Variants of a minibinder against cysteine dioxygenase

The target is cysteine dioxygenase from Nocardioidaceae.

Target sequence: MLSLLLIALIPDPDSRVPPTKAVDAVPRDIPMTQLAVLSLLDIVREYAADPDLNYLLDPDRPERSWLRIHAAEEYEVWLISWPPGASTDWHDHGSSCGAFTVLQGSLVEHTFDGGLQLVDLEPGDAKAFGAGYAHDVRNESDLPALSLHVYSPRLSTMTRFRFRGDRLEVLGVERAGEEW

Starting binder sequence: MTLAELLRSERLVFRTVAFAKRLLELLESGEVPVDKEEKRREFLEALGDPDSEELSDFFDLFFEYVVDLAENDPNPKRPVREFSELYFRGERRL

Structure prediction before any mutation:
Amino acid sequence: MLSLLLIALIPDPDSRVPPTKAVDAVPRDIPMTQLAVLSLLDIVREYAADPDLNYLLDPDRPERSWLRIHAAEEYEVWLISWPPGASTDWHDHGSSCGAFTVLQGSLVEHTFDGGLQLVDLEPGDAKAFGAGYAHDVRNESDLPALSLHVYSPRLSTMTRFRFRGDRLEVLGVERAGEEW
Amino acid sequence: MTLAELLRSERLVFRTVAFAKRLLELLESGEVPVDKEEKRREFLEALGDPDSEELSDFFDLFFEYVVDLAENDPNPKRPVREFSELYFRGERRL
């Protein structure tokens, strides 16, 4: 990290040198156990109150992008940018609980509980969910969106699904460190 | 506070990234003059240690780098974005 900052401050065309300490970032702010769902809403609201989050991701990128701005075993926090039309596709969160809120723009959460359900999410709207919760979150507007997500414990697996109209069909399982 | 302590704190790093982007926007707009000593105070206050001599010295290098980006780089936000991505995403895999 320090060496990357120094390299970035020196006019040098090779800025691809990775930081020496990136893998050793150690967050220390929250208790070490899996947190109750209400506590996840509190964490997401505490982070969402920070106006600096609006500067971390570039909304002009053509694809959905994210930063993991806190990473510990007990929970992790993701900031996600959504260009118009971007989606997560259908997925769950394995054994992790989660919460998320919209910081800018709008999102539509798709869920299937005997039938397809759509929930519009505006800035400040928040949702929390337990293990095994499946959804597809989409930016169906023509403006960029930004959202903040907490998972506890930190994500280890996600199952991907295809929506078949009357059911969710399993496509496969992703593990932490492969796609995200 | 030391630079090493800053770099170990995810929150302080994203405040530093956000500060760099706000400073770039001000420099590129040209609508408001940018006073380096005012920005030093704001930087140290944002990091929660207005009296840090080490971070104040670091600010000299940081400020000159951001000014150089604004004046000479055709896409000044890209290096700041790439640093942020490396810090927060570069180790997520593999």

All structures and binding outcomes described here are predicted by computation, and none is measured.

Trial 1 makes the binder swaps F14Y and F88V, and as a result much predicted affinity is lost. In the starting design, F14 on helix 2 lies against target D50, D52, L53 and L56, while F88 on helix 5 covers target strand residues L67, R68 and I69. The variant cannot be placed reliably on the target, so it has no contacts to compare. Disturbing both hydrophobic patches at once is a plausible cause, and the starting design remains the running best.

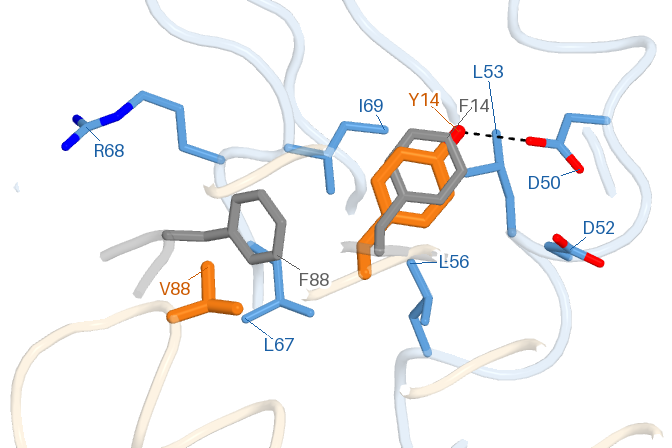
F14Y and F88V, with old side chains in gray, new ones in orange, and target residues, including L53, L56, L67 and I69, in blue. Only one of the repeated predictions is pictured each time, with dashes for its possible hydrogen bonds; the discussion ignores those that don't recur across predictions.

Carrying R8E and K21M, the binder of trial 2 is improved in predicted binding over the running best. Position 8 on helix 1 has no lasting target contact in either form. On helix 2, M21 keeps the packing of K21 against target Y55 but gives up its hydrogen bonds to the backbone of Y55 and L56. The binder shifts, and its R81 no longer lies near the like-charged target R61. Reduced repulsion or a nonpolar partner for the tyrosine ring could explain the gain. Both swaps are carried forward.

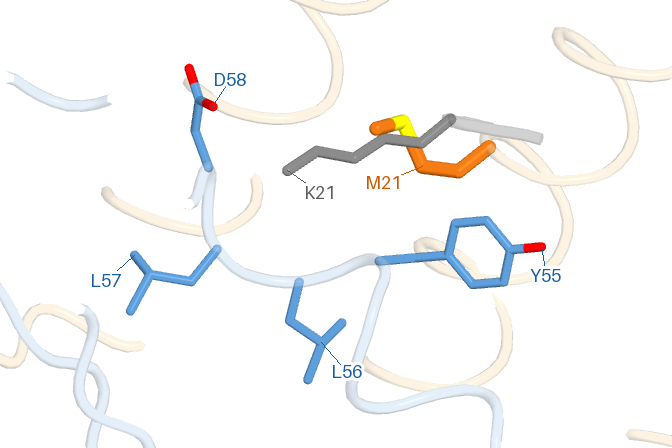
K21M beside target Y55, L56, L57 and D58.

In trial 3, the computed verdict on F14Y with F88S is reduced binding. Y14 hydrogen-bonds to target D50 and touches L56 and I69, but leaves D52 and L53. The small, polar S88 reaches only L67 of the target strand. Binder E10 also loses its hydrogen bond to target H70, and binder R11 its salt bridge to target E46. The new hydrogen bond apparently cannot repay these losses, and neither swap is kept.

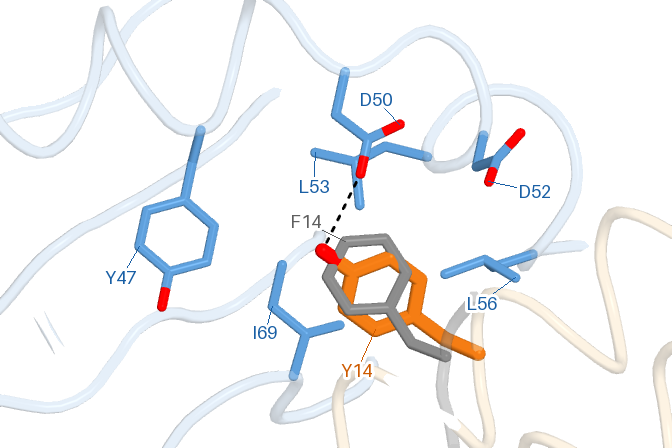
F14Y among target Y47, D50, D52, L53, L56 and I69.

The predicted binding outcome for Y65L with R81W in trial 4, compared with the running best, is a large gain. On helix 5, R81 forms a salt bridge with target D58, whereas W81 lies along target loop residues L57, D58 and P59 and hydrogen-bonds to the backbone of Y55. An indole offers both a broad face and a hydrogen-bond donor, which seems to suit this loop. On helix 4, position 65 moves from target S3 and L6 to L2 and L5. The two contributions cannot be separated, and both swaps enter the running best.

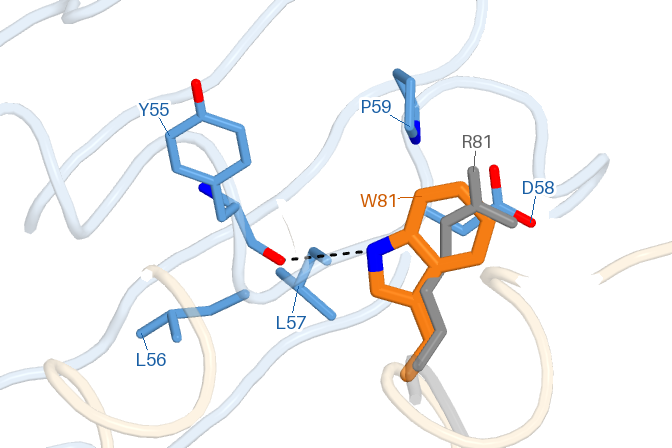
R81W with target Y55, L56, L57, D58 and P59.

The trial 5 variant, E10D with R11M, shows a loss in modelled affinity for the target. On helix 2, E10 hydrogen-bonds to target H70 and the backbone of A71, but the shorter D10 only grazes that strand. M11 keeps neither the salt bridge of R11 to target E46 nor its packing against Y47. Lost reach and charge probably outweigh the contacts gained as the binder shifts, between its E25 and target Y55 and its F58 and target L6. The swaps are dropped.

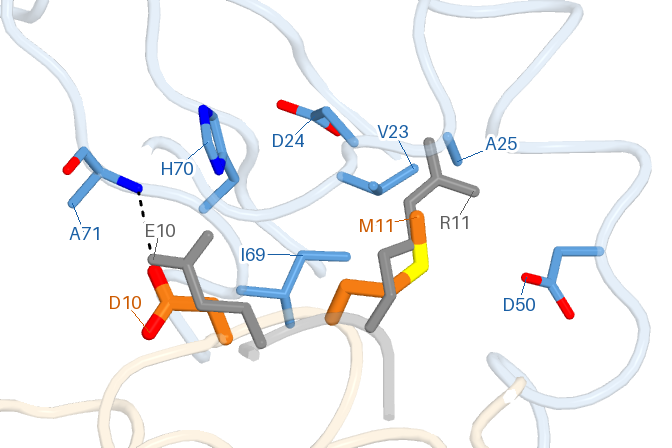
E10D and R11M, with target residues including D50, I69, H70 and A71.

In trial 6, E10R with W81F is predicted to be unfavorable for binding. R10 stays against the target strand but trades hydrogen bonds to H70 and A71 for one to the R68 backbone, and neighboring binder R11 loses target E46 and Y47. F81 rests on target L56, L57 and D58, but misses P59 and has no donor for the Y55 backbone. Either swap could be responsible, and neither is retained.

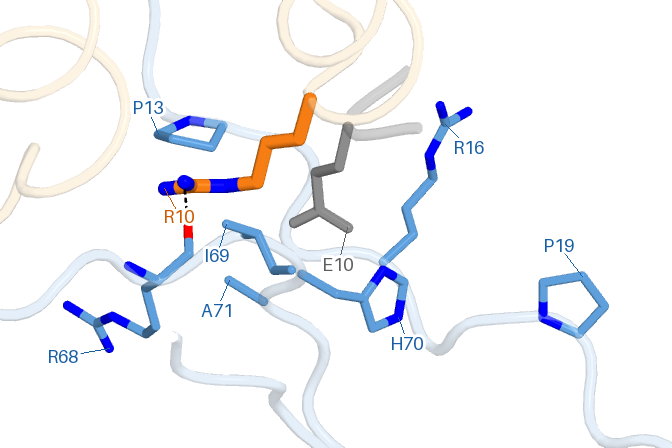
E10R near target R68, I69, H70 and A71.

As a result of M21I and L65Y in trial 7, predicted affinity is gained. I21 lies against target Y55 as methionine does, with a branched, less flexible side chain. The restored Y65 meets target L2, S3 and L6 in place of L2 and L5, and binder F14 gains target I69, although binder R92 leaves target W66. The result suggests that leucine at 65 is not essential to the gain in trial 4, though neither swap is tested alone. This variant becomes the running best.

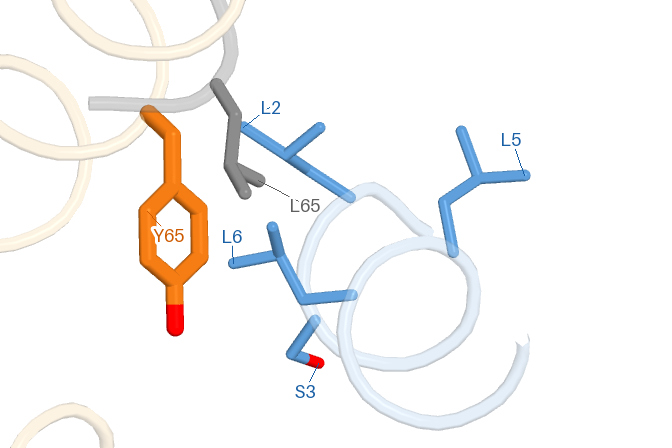
L65Y with target L2, S3, L5 and L6.

Carrying F14I and L86A, the trial 8 binder is about unchanged in predicted binding relative to the running best. I14 keeps target L53 and L56 and adds D52, while losing Y47 and I69. On helix 5, A86 no longer reaches target I7. The binder shifts and sheds other contacts, including the salt bridge from its R11 to target E46, so the contacts do not readily explain the even outcome. Isoleucine may preserve enough nonpolar packing at position 14. The running best stands.

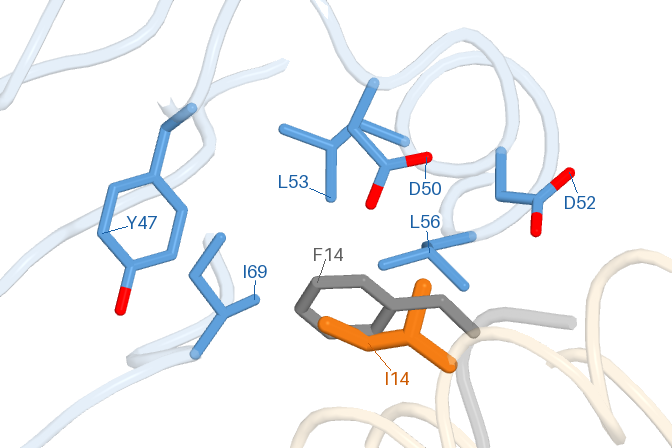
F14I among target Y47, D50, D52, L53, L56 and I69.

For trial 9, the verdict on I21A with Y65F is reduced binding in the prediction. A21 still touches target Y55, but has less surface to offer. F65, lacking the hydroxyl, contacts target L5 and L6 instead of L2, S3 and L6. As the binder moves, its L7 parts from target L9 and its F14 from target I69. Poorer packing at either swapped site may be the cause, and the pair is set aside.

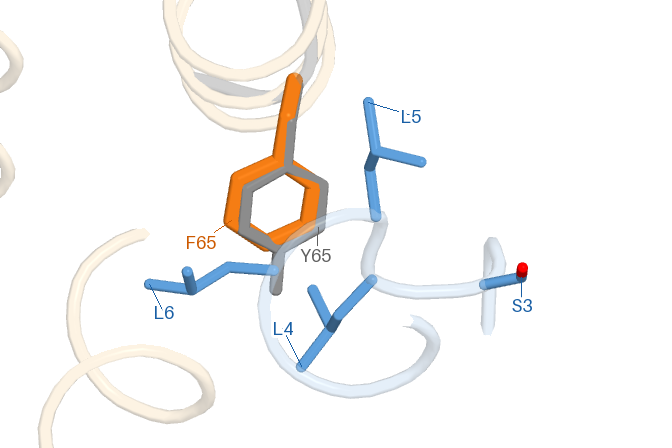
Y65F beside target S3, L4, L5 and L6, with the old binder laid onto the new pose.

Against the running best, the modelled binding outcome for V17K with R22V in trial 10 is a large loss. Both sit on helix 2. K17 still meets target L56, but brings a charge to a nonpolar contact. V22 keeps packing against target Y55 while losing the arginine's hydrogen bond to it and salt bridge to D52. The binder is displaced, and its R11 and S84 lose their bonds to target E46 and the L56 backbone, respectively. Both swaps look chemically mismatched, and neither is kept.

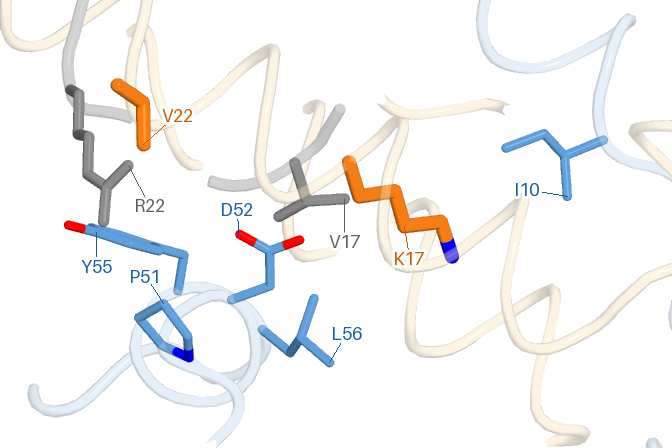
V17K and R22V with target I10, P51, D52, Y55 and L56.

Variant A18L with R89M, assessed against the target in trial 11, shows a large loss in predicted affinity. In the running best, A18 on helix 2 sits against target D52 and Y55, and R89 on helix 5 hydrogen-bonds to the backbone of target W66, despite lying near the like-charged R61. No dependable complex emerges for the variant, so crowding at 18 and a lost hydrogen bond at 89 are only possible explanations. The swaps are discarded.

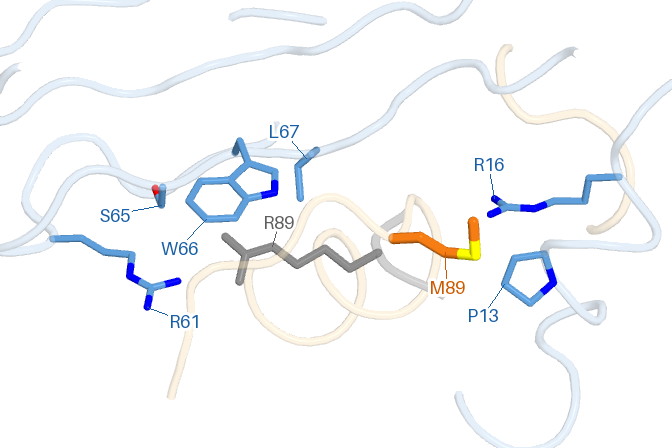
R89M near target R61, S65, W66 and L67, with the variant laid onto the earlier design's pose.

In trial 12, L7M with R22E is unfavorable for computed binding. L7 on helix 1 rests against target L9, whereas M7 merely brushes A8, L9 and P11 in an altered pose. E22 stays against target Y55 but loses the hydrogen bond to it and the salt bridge to D52. A carboxylate near that aspartate is probably repelled, and looser packing at position 7 may add to the cost. The running best is unchanged.

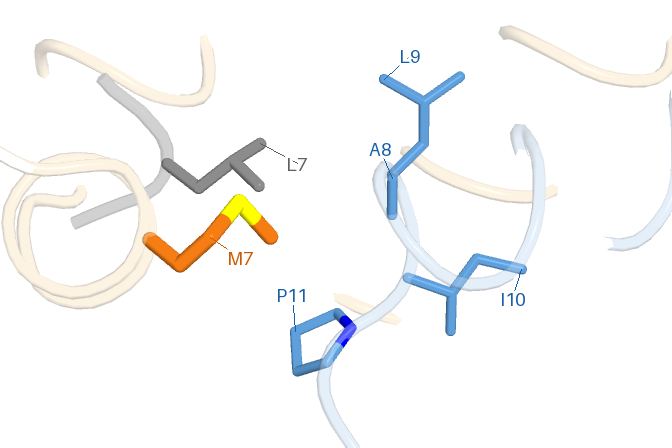
L7M with target A8, L9, I10 and P11.

As a result of L7F and R11L in trial 13, a large amount of predicted affinity is lost. F7 keeps target L9 and adds P11, while L11 lets go of target E46 and Y47. Binder E8 and R92 pick up target P11 and P13, respectively, but R92 also nears the like-charged target R16. As in trial 5, removing R11 is a likely cause, although trial 8 suggests that the salt bridge alone does not account for it. Neither swap is adopted.

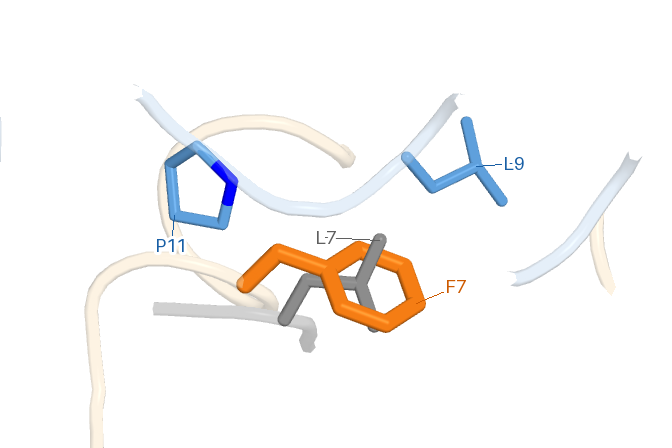
L7F beside target L9 and P11.

Carrying A18L and F58S, the binder of trial 14 is severely impaired in predicted binding relative to the running best. Before the swaps, A18 abuts target D52 and Y55, and F58 on helix 4 touches target L6. Afterward the binder's placement is too uncertain to assign contacts. The resemblance to trial 11 points toward the bulk of L18, though serine at 58 also removes hydrophobic surface. Both swaps are dropped.

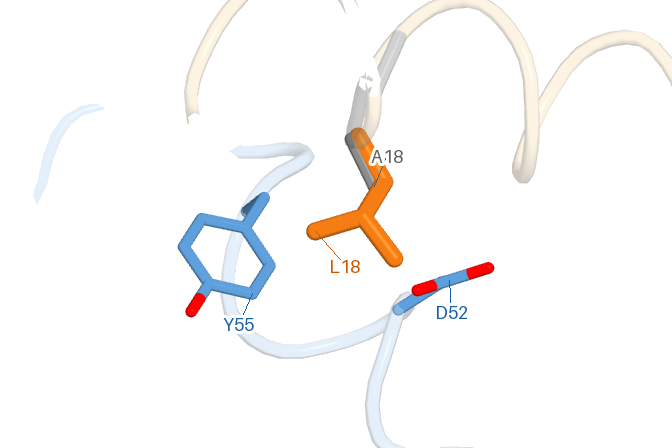
A18L beside target D52 and Y55, with the variant laid onto the earlier design's pose.

The predicted verdict on E10T with W81N, in trial 15, is greatly reduced binding. T10 hydrogen-bonds to the backbone of target I69 instead of to H70. N81 only skims target Y55, L56 and D58, with neither the loop packing nor the backbone hydrogen bond of tryptophan. The binder moves, and its F83 leaves target I10. Together with trials 4 and 6, this suggests that the loop favors a large ring bearing a donor, although position 81 never changes alone. The variant is not kept.

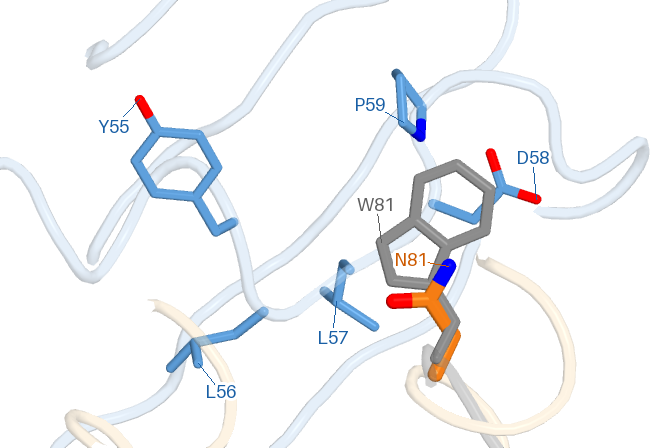
W81N with target Y55, L56, L57, D58 and P59.

In trial 16, the expected binding outcome for R15S with A18L is a large loss from the running best. On helix 2, S15 has no stable contact to replace the salt bridges of R15 to target D50 and D52. L18 still meets target D52 and Y55, but the pose changes, separating binder R11 from target E46 and Y47, and binder F14 from target I69. Every variant containing A18L fares far worse, consistent with a space too tight for leucine. These swaps are also discarded.

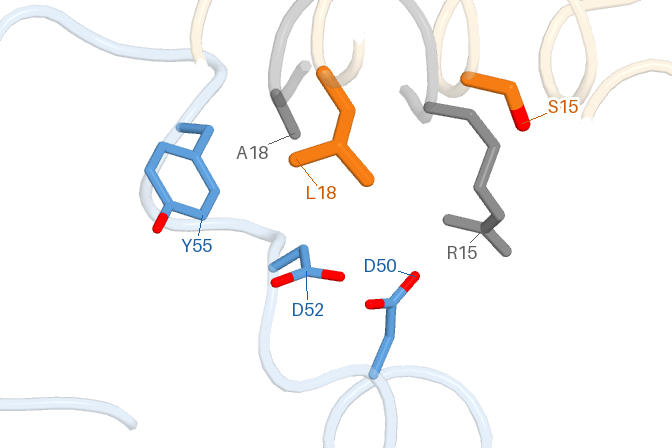
A18L and R15S with target D50, D52 and Y55.

The trial 17 variant, V17Y with F58M, shows a large loss in computed affinity for the target. Y17 contacts target L56 as valine does, while M58 leaves target L6 and scarcely reaches L5 and L9. The binder settles differently: its L7 moves from target L9 to E46 and Y47, its E10 bonds to Y47 as its R11 leaves that residue, and its R15 loses target D52. Extra bulk at 17 or the missing ring at 58 may drive this rearrangement. Neither swap is carried forward.

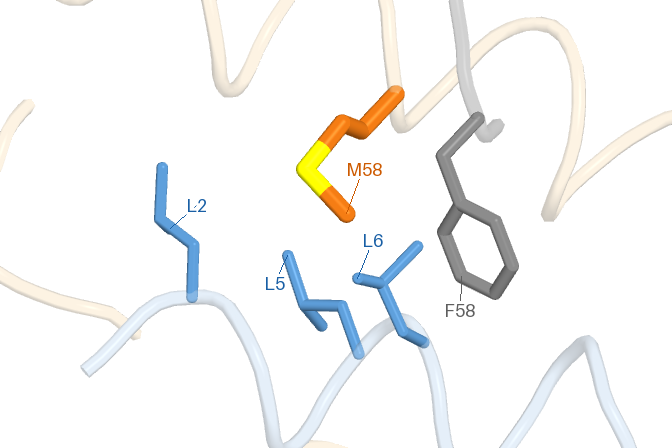
F58M near target L2, L5 and L6.

The best design overall is that of trial 7, which has a confidently modelled interface and is predicted to bind far better than the start. It differs from the start by R8E, K21I and R81W, with position 65 returned to tyrosine.

Final binder sequence: MTLAELLESERLVFRTVAFAIRLLELLESGEVPVDKEEKRREFLEALGDPDSEELSDFFDLFFEYVVDLAENDPNPKRPVWEFSELYFRGERRL

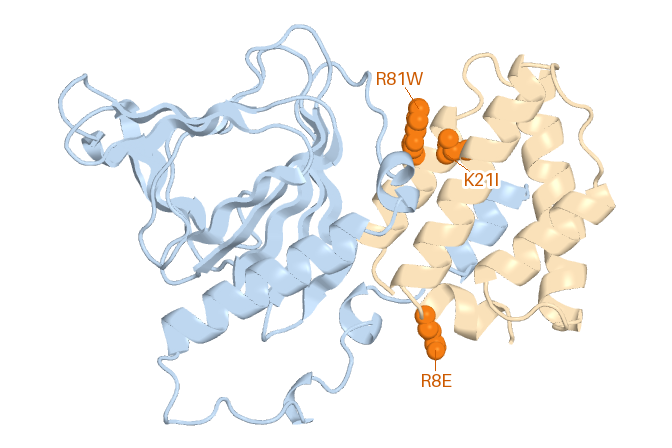
The final complex, with the target in pale blue, the binder in pale orange and the side chains that differ from the start as orange spheres.

The predictions favor an interface carried by binder helices 2 and 5, though the paired swaps make each positional preference an inference. On helix 2, they favor arginines facing the target's acidic residues, R11 toward E46, R15 toward D50 and D52, and R22 toward D52, along with a glutamate at 10 long enough to reach target H70. Between these, the favored side chains are nonpolar and closely sized: phenylalanine at 14, where isoleucine appears tolerated, valine at 17 against target L56, and alanine at 18 and isoleucine at 21 against target Y55.

On helix 5, the predictions favor tryptophan at 81 for the target loop from L57 to P59 and phenylalanine at 88 for the strand from L67 to I69, while binder L86 appears dispensable. Binder L7 and the aromatic F58 and Y65 cover the target's N-terminal helix. The predictions disfavor removing or reversing the helix 2 arginine charges, shortening or reversing E10, adding bulk at 18, placing bulk or charge at 17, and shrinking W81 or F58. They also disfavor tyrosine at 14 combined with a small residue at 88.